Biochemist: The target is the uncharacterized protein MJ1128 from Methanocaldococcus jannaschii.

Target sequence: SQPLYSENPVIQYFKNPKPFTVENVNMPVTYYGTICGKYIGYQITPHNVNEEARKCFYKYFKLKDKNPKEAERYLKRGLFLTEYLISQADKETAEVDEKNITFIVWRYNFEFPLYNLSKGWRGALCQAGCLKTLYLAYEATGDERYLNYANLAINAFKVPVEKGGLLKIRIYKNKSYYWFPEYASENPPYVLNGFITATLWIGDFGNKTGNADALYLYKEGLKSIKTFLPMYDAGDWSYYDALGHRCNKHYEHLHRLQMLWLYNKTGDEIYLKYYKKWRE

Starting nanobody, numbered sequentially: EVQLLESGGGEVQPGGSLRLSCAASGFTFSDYAISWYRQAPGKQREWVSTITSGGDTNYAESVKGRFTISRDNAKNTLYLQMSSLRAEDTAVYYCAAPSSYDELWEYFTSGSGFDYWGQGTLVTVKP

Predicted starting complex, target first:
Amino acid sequence: SQPLYSENPVIQYFKNPKPFTVENVNMPVTYYGTICGKYIGYQITPHNVNEEARKCFYKYFKLKDKNPKEAERYLKRGLFLTEYLISQADKETAEVDEKNITFIVWRYNFEFPLYNLSKGWRGALCQAGCLKTLYLAYEATGDERYLNYANLAINAFKVPVEKGGLLKIRIYKNKSYYWFPEYASENPPYVLNGFITATLWIGDFGNKTGNADALYLYKEGLKSIKTFLPMYDAGDWSYYDALGHRCNKHYEHLHRLQMLWLYNKTGDEIYLKYYKKWRE
Amino acid sequence: EVQLLESGGGEVQPGGSLRLSCAASGFTFSDYAISWYRQAPGKQREWVSTITSGGDTNYAESVKGRFTISRDNAKNTLYLQMSSLRAEDTAVYYCAAPSSYDELWEYFTSGSGFDYWGQGTLVTVKP
């Protein structure tokens, strides 16, 4: 009854109880406690950092014409966190279809025993969040360096998981489909909400920049969402992953929001069907 | 600040027609896909129709052939022409400009509500 982000106090434990300010340099942390007998403890993760950075940029954009002084404080914080993410990215090159692809990737610097992940694991939701953060930094500043890093980040989705990237091929009825796993491994649990979000953020990046690879990956991701969606149907609820774990109320709500968004975006009635079928 | 203001609702006999309008401000209207949604009493809000920035239209199956969405970019206005109205079309109709998945994600992660919907306009089809 507990997906990773529901009522788990570990994830929310280190929200700073003091007001968040630009002068008070805090790093967002997640408390993982002990997982399957292994103490993981307090961790700074690229996911929590990119989430905080995006919140800062959204506040900057909301306030910049109304309260420029306060907006500038959020801009400085967002950019600081973005520079931290850039400093932590691993630049890699992999050969795919006889072509070298250079990409950047963000890694979790601890093991995650729940999904049997060794230190250095990566995930598509985190990656897409960093991609979005880089684009927001570019949008806020006009500094093309951020766009250049975003183009390198998108390349990770073109590289198979087996070669250090974030592309997993999923087979259904003898056809190959693209998947961007939130927990990247040779046999991932295929968590649905993270795949949908990564696909949509890749598409947003492609639409805003004209990046042809992002637009192609978005198109392929949308095909996979439609194709695999029935596997996540548990009747009047939905499954969190392909392993049969039912969503808690929090993630069921997210799935319903995602279904309505996809229906609005594509017009495909399969999404409205599941929106109506899945309760929360 | 994005603002969407619906108008044109009212009472109508079955088989009748109404034209809804949605006045938009606070963004470059012509760049966005814009949608109509409706919510009947005690029901969840449901999508009705979308028109893209390029003019492509999509409709919920329940209204296809009876409703026509259109836009006038010079007036920053979205329209929904409704004909052959039925009792099940009774609802409050909303326009929305869901131009960003980011708003959905921020709602989920921060717990804030959706604030980009207008107040709506009530359409009542008499029995």

Structural biologist: All structures and outcomes here are computed predictions, untested by experiment.

Biochemist: What does D31→S + P98→E + G113→P do to the nanobody?

Structural biologist: The starting design, our reference, has no reliable placement on the target, so contacts are unknown for D31 in CDR1 and the other two in CDR3. Predicted binding is reduced, with no dependable structure to explain why.

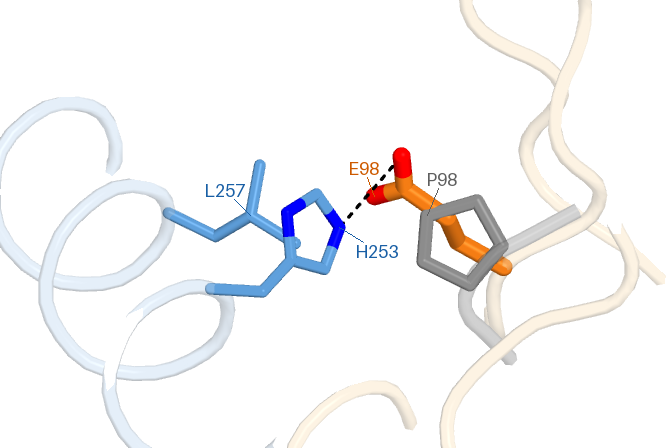
P98→E near target H253 and L257, old binder overlaid on the new pose, with the old side chain gray, the new orange and target residues blue. Only one of the repeated predictions is pictured each time, with dashes for its possible hydrogen bonds; the discussion ignores those that don't recur across predictions.

Biochemist: And S53→E + P98→E?

Structural biologist: S53, in CDR2, has no assignable partner either. This is a predicted loss, and the placement remains uncertain.

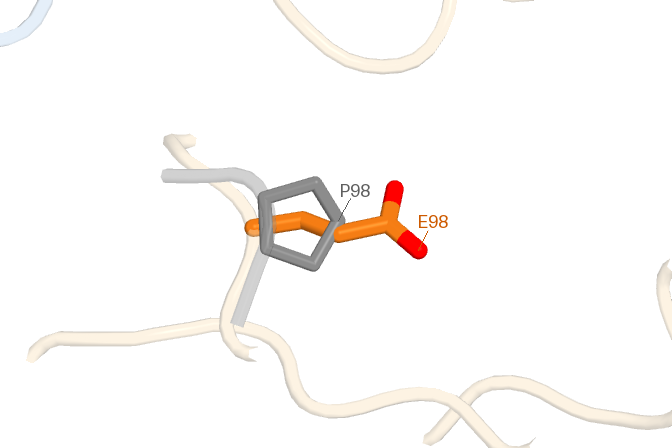
P98→E, old binder overlaid on the new pose, with no target residue near enough to draw.

Biochemist: What about S53→E + A97→K?

Structural biologist: Neither S53 nor A97, in CDR3, has known contacts. Predicted binding is improved, making this the reference. The nanobody now adopts a defined position, with E53 grazing target K265 and K97 finding no consistent partner. Charge attraction to K265 may help, but the changes are not separated.

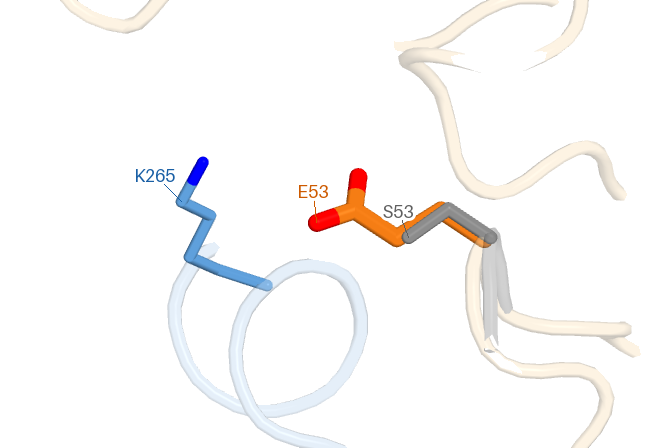
S53→E beside target K265, old binder overlaid on the new pose.

Biochemist: From there, T50→I + S112→T?

Structural biologist: T50 in CDR2 brushes target Y263 and N264, while S112 in CDR3 has no stable contact. The result is a large predicted loss, and the placement becomes unreliable. Isoleucine may suit that polar spot poorly, though either change could be responsible.

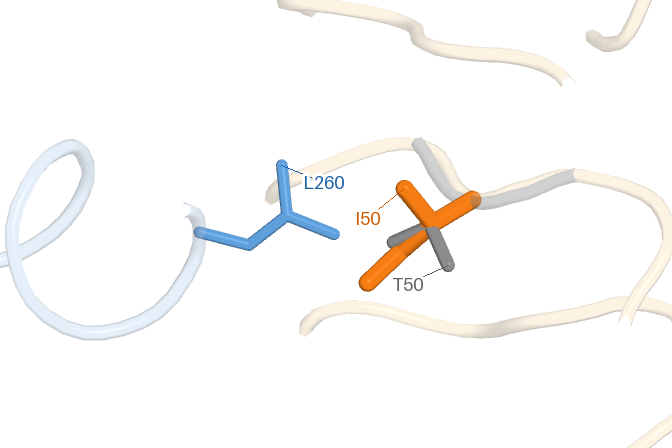
T50→I near target L260, old binder overlaid on the new pose.

Biochemist: How does D56→S + P98→E + E106→M fare?

Structural biologist: D56 in CDR2 has no regular partner, P98 grazes target N264, and E106 in CDR3 rests against target K55 and Y58. The variant is predicted to be deleterious and has no clear docking position. Removing an acid beside a lysine is one possible cause.

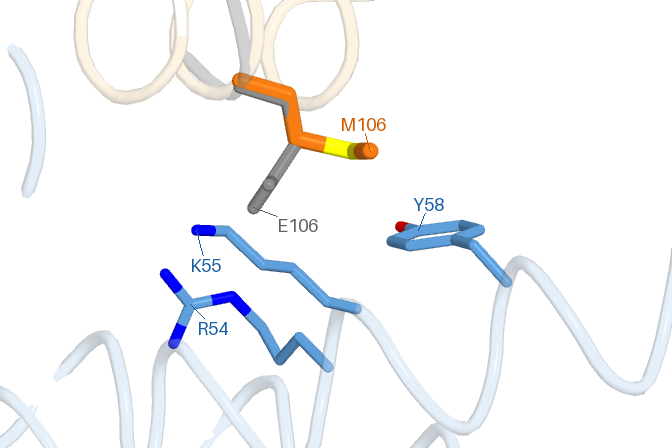
E106→M with target R54, K55 and Y58.

Biochemist: And P98→E alone?

Structural biologist: The proline has only that light touch on target N264. Predicted binding is unchanged, so the reference stays. E98 makes no lasting contact, and others rearrange, perhaps cancelling out: binder T50 gains a hydrogen bond to target N264, for example, while binder A33 loses its packing there.

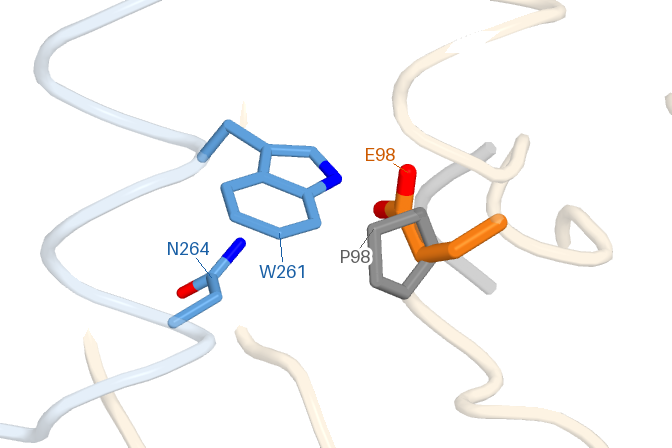
P98→E with target W261 and N264.

Biochemist: What comes of D31→S + S99→L + G113→P?

Structural biologist: Only S99, in CDR3, reaches the target, just brushing W261. This is a predicted gain and becomes the reference. L99 hydrogen-bonds to W261 through its backbone, while S31 and P113 stay unengaged. The loop may be better shaped, but no single change can take the credit.

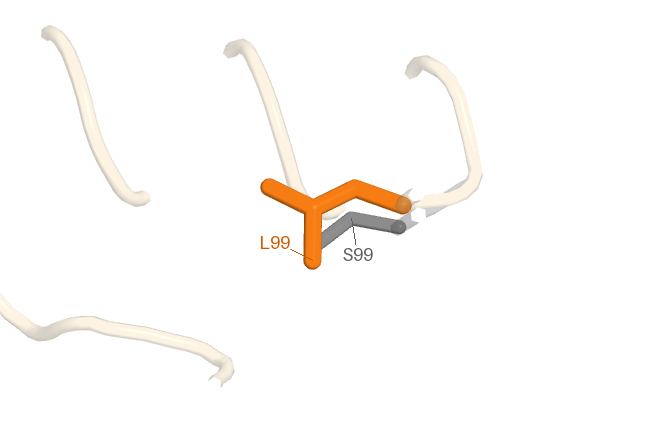
S99→L, with no target residue near enough to draw.

Biochemist: How about N58→T + D102→V + F108→M?

Structural biologist: N58 in CDR2 lies against target Y263 and hydrogen-bonds to E269. In CDR3, D102 meets target Y58, forms a salt bridge with K132 and hydrogen-bonds to W201, despite the nearby acid D204. Binder F108 covers target H250, Y251 and L254. Predicted binding is sharply reduced, with no trustworthy placement. Losing polar bonds and an aromatic face together is probably too costly.

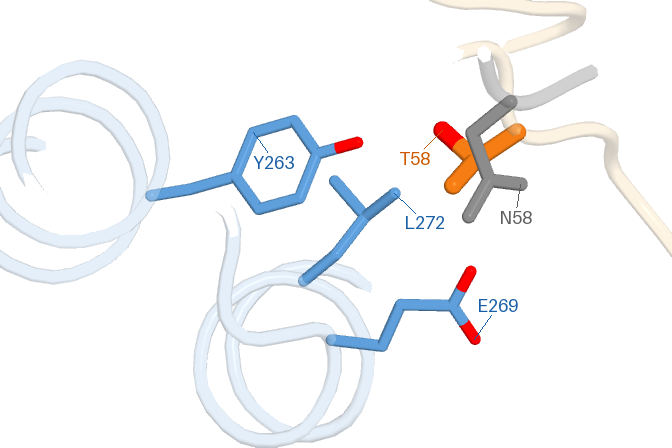
N58→T with target Y263, E269 and L272.

Biochemist: And A33→S + S100→K + Y101→V + W105→R?

Structural biologist: A33 in CDR1 sits against target N264, and S100 in CDR3 skims target W261. Binder Y101 hydrogen-bonds to target T197 and Q258 and nestles among L200, W201 and W261. Binder W105 contacts target L125, T197, W201 and L254. The set is predicted to be strongly deleterious, leaving no defined binding mode. That largely hydrophobic surface likely prefers big rings to a short valine or charged arginine.

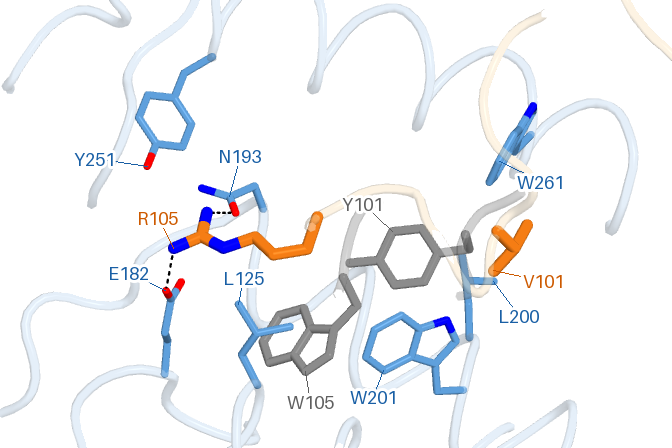
W105→R + Y101→V with target residues including L125, L200, W201 and W261, old binder overlaid on the new pose.

Biochemist: What does D56→S + P98→E + S112→T + F114→H give?

Structural biologist: P98 grazes target N264; the others, including F114 in CDR3, lack consistent contacts. The combination is predicted to be beneficial and is the new reference. E98 hydrogen-bonds to target W261 and packs against it and N264, while S56 brushes target G267. Binder T52 takes over from binder N58 against target Y263. Since P98→E alone is neutral in an earlier reference, the gain may depend on the other changes.

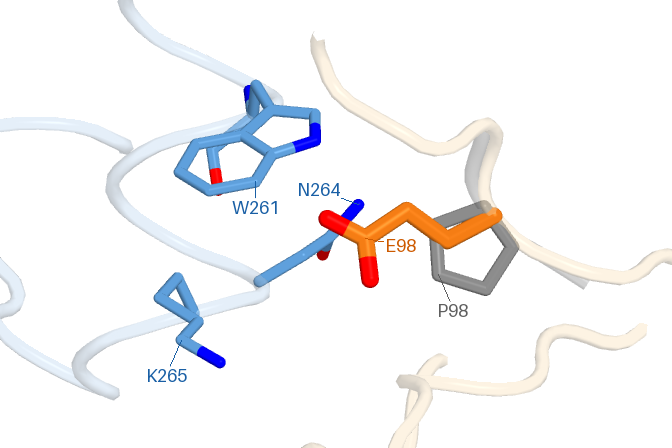
P98→E with target W261, N264 and K265.

Biochemist: And S56→N + K64→Q?

Structural biologist: S56 lightly meets target G267, and framework K64 has no steady partner. The pair is predicted to be neutral and is not kept. N56 sits more firmly on G267, but binder E98 loses its packing on target N264, possibly an even trade.

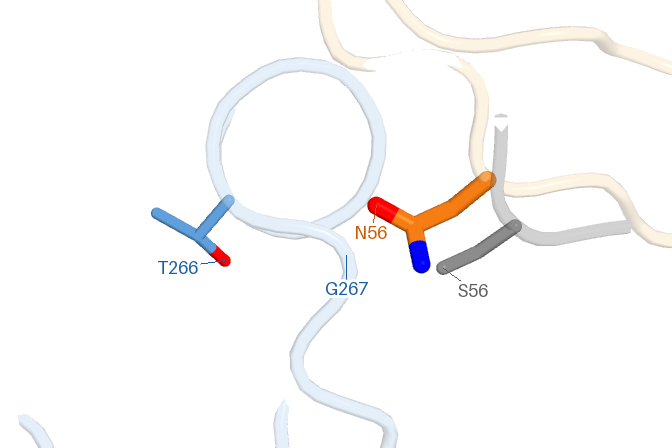
S56→N with target T266 and G267.

Biochemist: What happens with L104→W?

Structural biologist: L104 in CDR3 fits against target L257 and W261. Predicted binding is greatly reduced, and the nanobody no longer docks reliably. Tryptophan is probably too bulky for the space leucine fills.

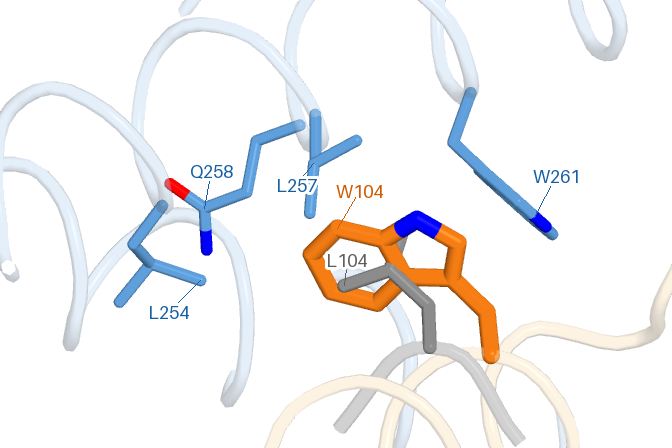
L104→W with target L254, L257, Q258 and W261.

Biochemist: How about Y32→W + S56→N?

Structural biologist: Y32 in CDR1 has no stable contact, and S56 skims target G267. Predicted binding is unchanged, and the reference stands. Neither new residue engages the target. Binder W47 and N58 gain contacts while A33 and T52 lose some, which may balance.

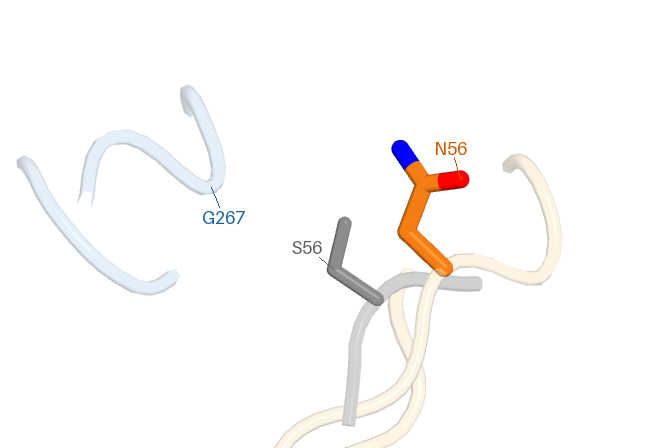
S56→N with target G267.

Biochemist: And E98→D?

Structural biologist: E98 hydrogen-bonds to target W261 and leans on it and N264. Shortening it brings a predicted gain, which is carried forward. D98 both packs against and hydrogen-bonds to N264. With the charge the same, the shorter reach seems to fit better.

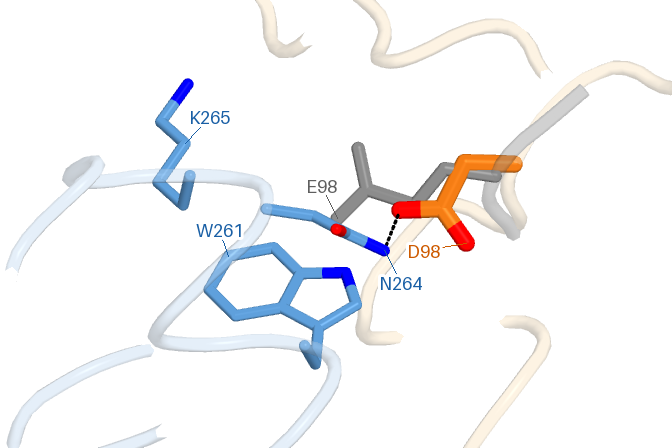
E98→D with target W261, N264 and K265.

Biochemist: What about Y32→W + D98→E?

Structural biologist: Y32 is still unengaged, and D98 holds target N264. Predicted binding is reduced. W32 finds no partner, while E98 regains its bond to target W261. The longer acid is the likely cause, given the previous comparison.

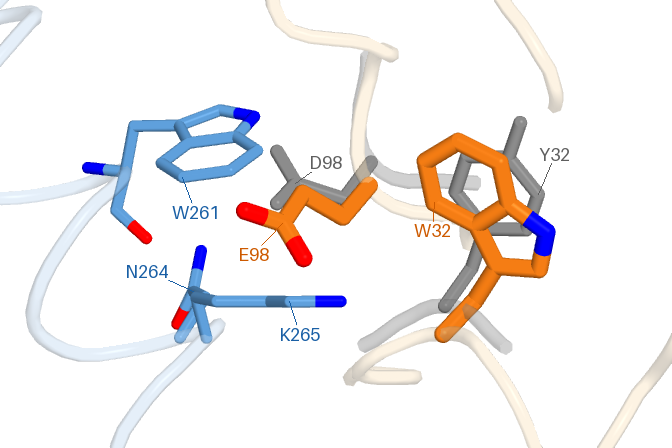
D98→E + Y32→W with target W261, N264 and K265.

Biochemist: And D98→S?

Structural biologist: D98 has its packing and hydrogen bond with target N264. The change is predicted to be beneficial, giving a new reference. S98 only grazes N264, so contacts do not explain the gain. Perhaps shedding water from an acid here costs more than its hydrogen bond repays.

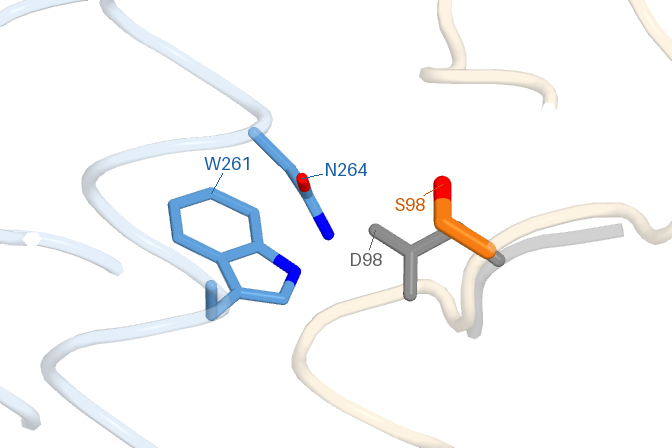
D98→S with target W261 and N264.

Biochemist: What does S56→N + S98→D + H114→L do?

Structural biologist: S56 and S98 lightly touch target G267 and N264, respectively, and H114 has no regular partner. The outcome is a large predicted loss. N56 still brushes G267, D98 recovers its bond to N264, and L114 stays unengaged. Binder E53 loses its backbone hydrogen bond with target N264, and binder D102 its packing on target Y58. Those losses and the restored acid may all contribute.

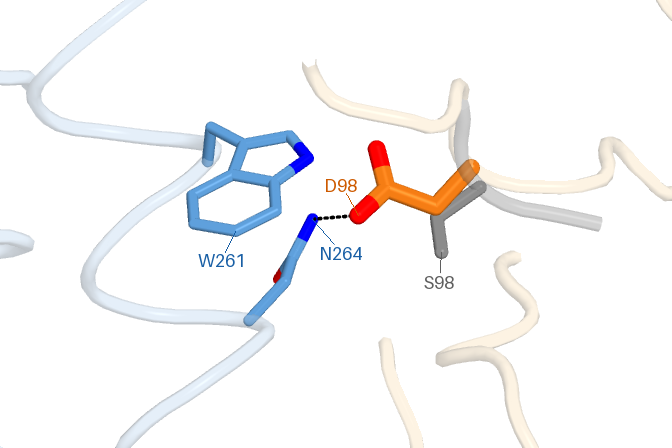
S98→D with target W261 and N264.

Biochemist: Which design is best overall?

Structural biologist: The D98→S variant, whose predicted binding is greatly improved over the start, with a confidently modelled interface. It carries D31→S + S53→E + D56→S + A97→K + P98→S + S99→L + S112→T + G113→P + F114→H.

Its sequence: EVQLLESGGGEVQPGGSLRLSCAASGFTFSSYAISWYRQAPGKQREWVSTITEGGSTNYAESVKGRFTISRDNAKNTLYLQMSSLRAEDTAVYYCAKSLSYDELWEYFTSGTPHDYWGQGTLVTVKP

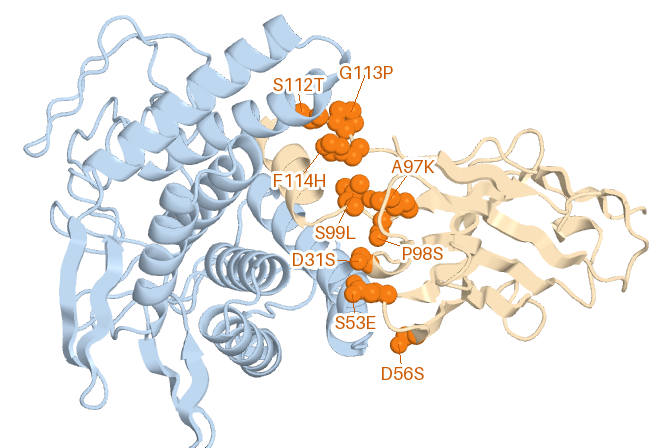
The whole final complex, target pale blue and binder pale orange, with side chains that differ from the start as orange spheres.

Biochemist: So what does this target want from a binder?

Structural biologist: The predictions favor a CDR3 that lays aromatic side chains on the target's helices. Y101 combines packing with hydrogen bonds to target T197 and Q258. W105 covers target L125, W201 and L254 and hydrogen-bonds to E51. Binder Y107 meets target H253 and L257, and binder F108 meets target H250, Y251 and L254. Alongside these, the models favor a leucine-sized residue at 104, an aspartate at 102 facing target K132, and a backbone bond from 99 to target W261.

In CDR2, the favored design packs T52 against target Y263 and N264, and pairs E53 with target K265. At binder position 98, small, uncharged serine is preferred to aspartate, and aspartate to glutamate, even though the acids make more contact.

The predictions argue against extra bulk at 104. Less specifically, because the changes come in groups, they also disfavor isoleucine at 50, replacing the rings at 101, 105 and 108, and removing the acids at 102 and 106.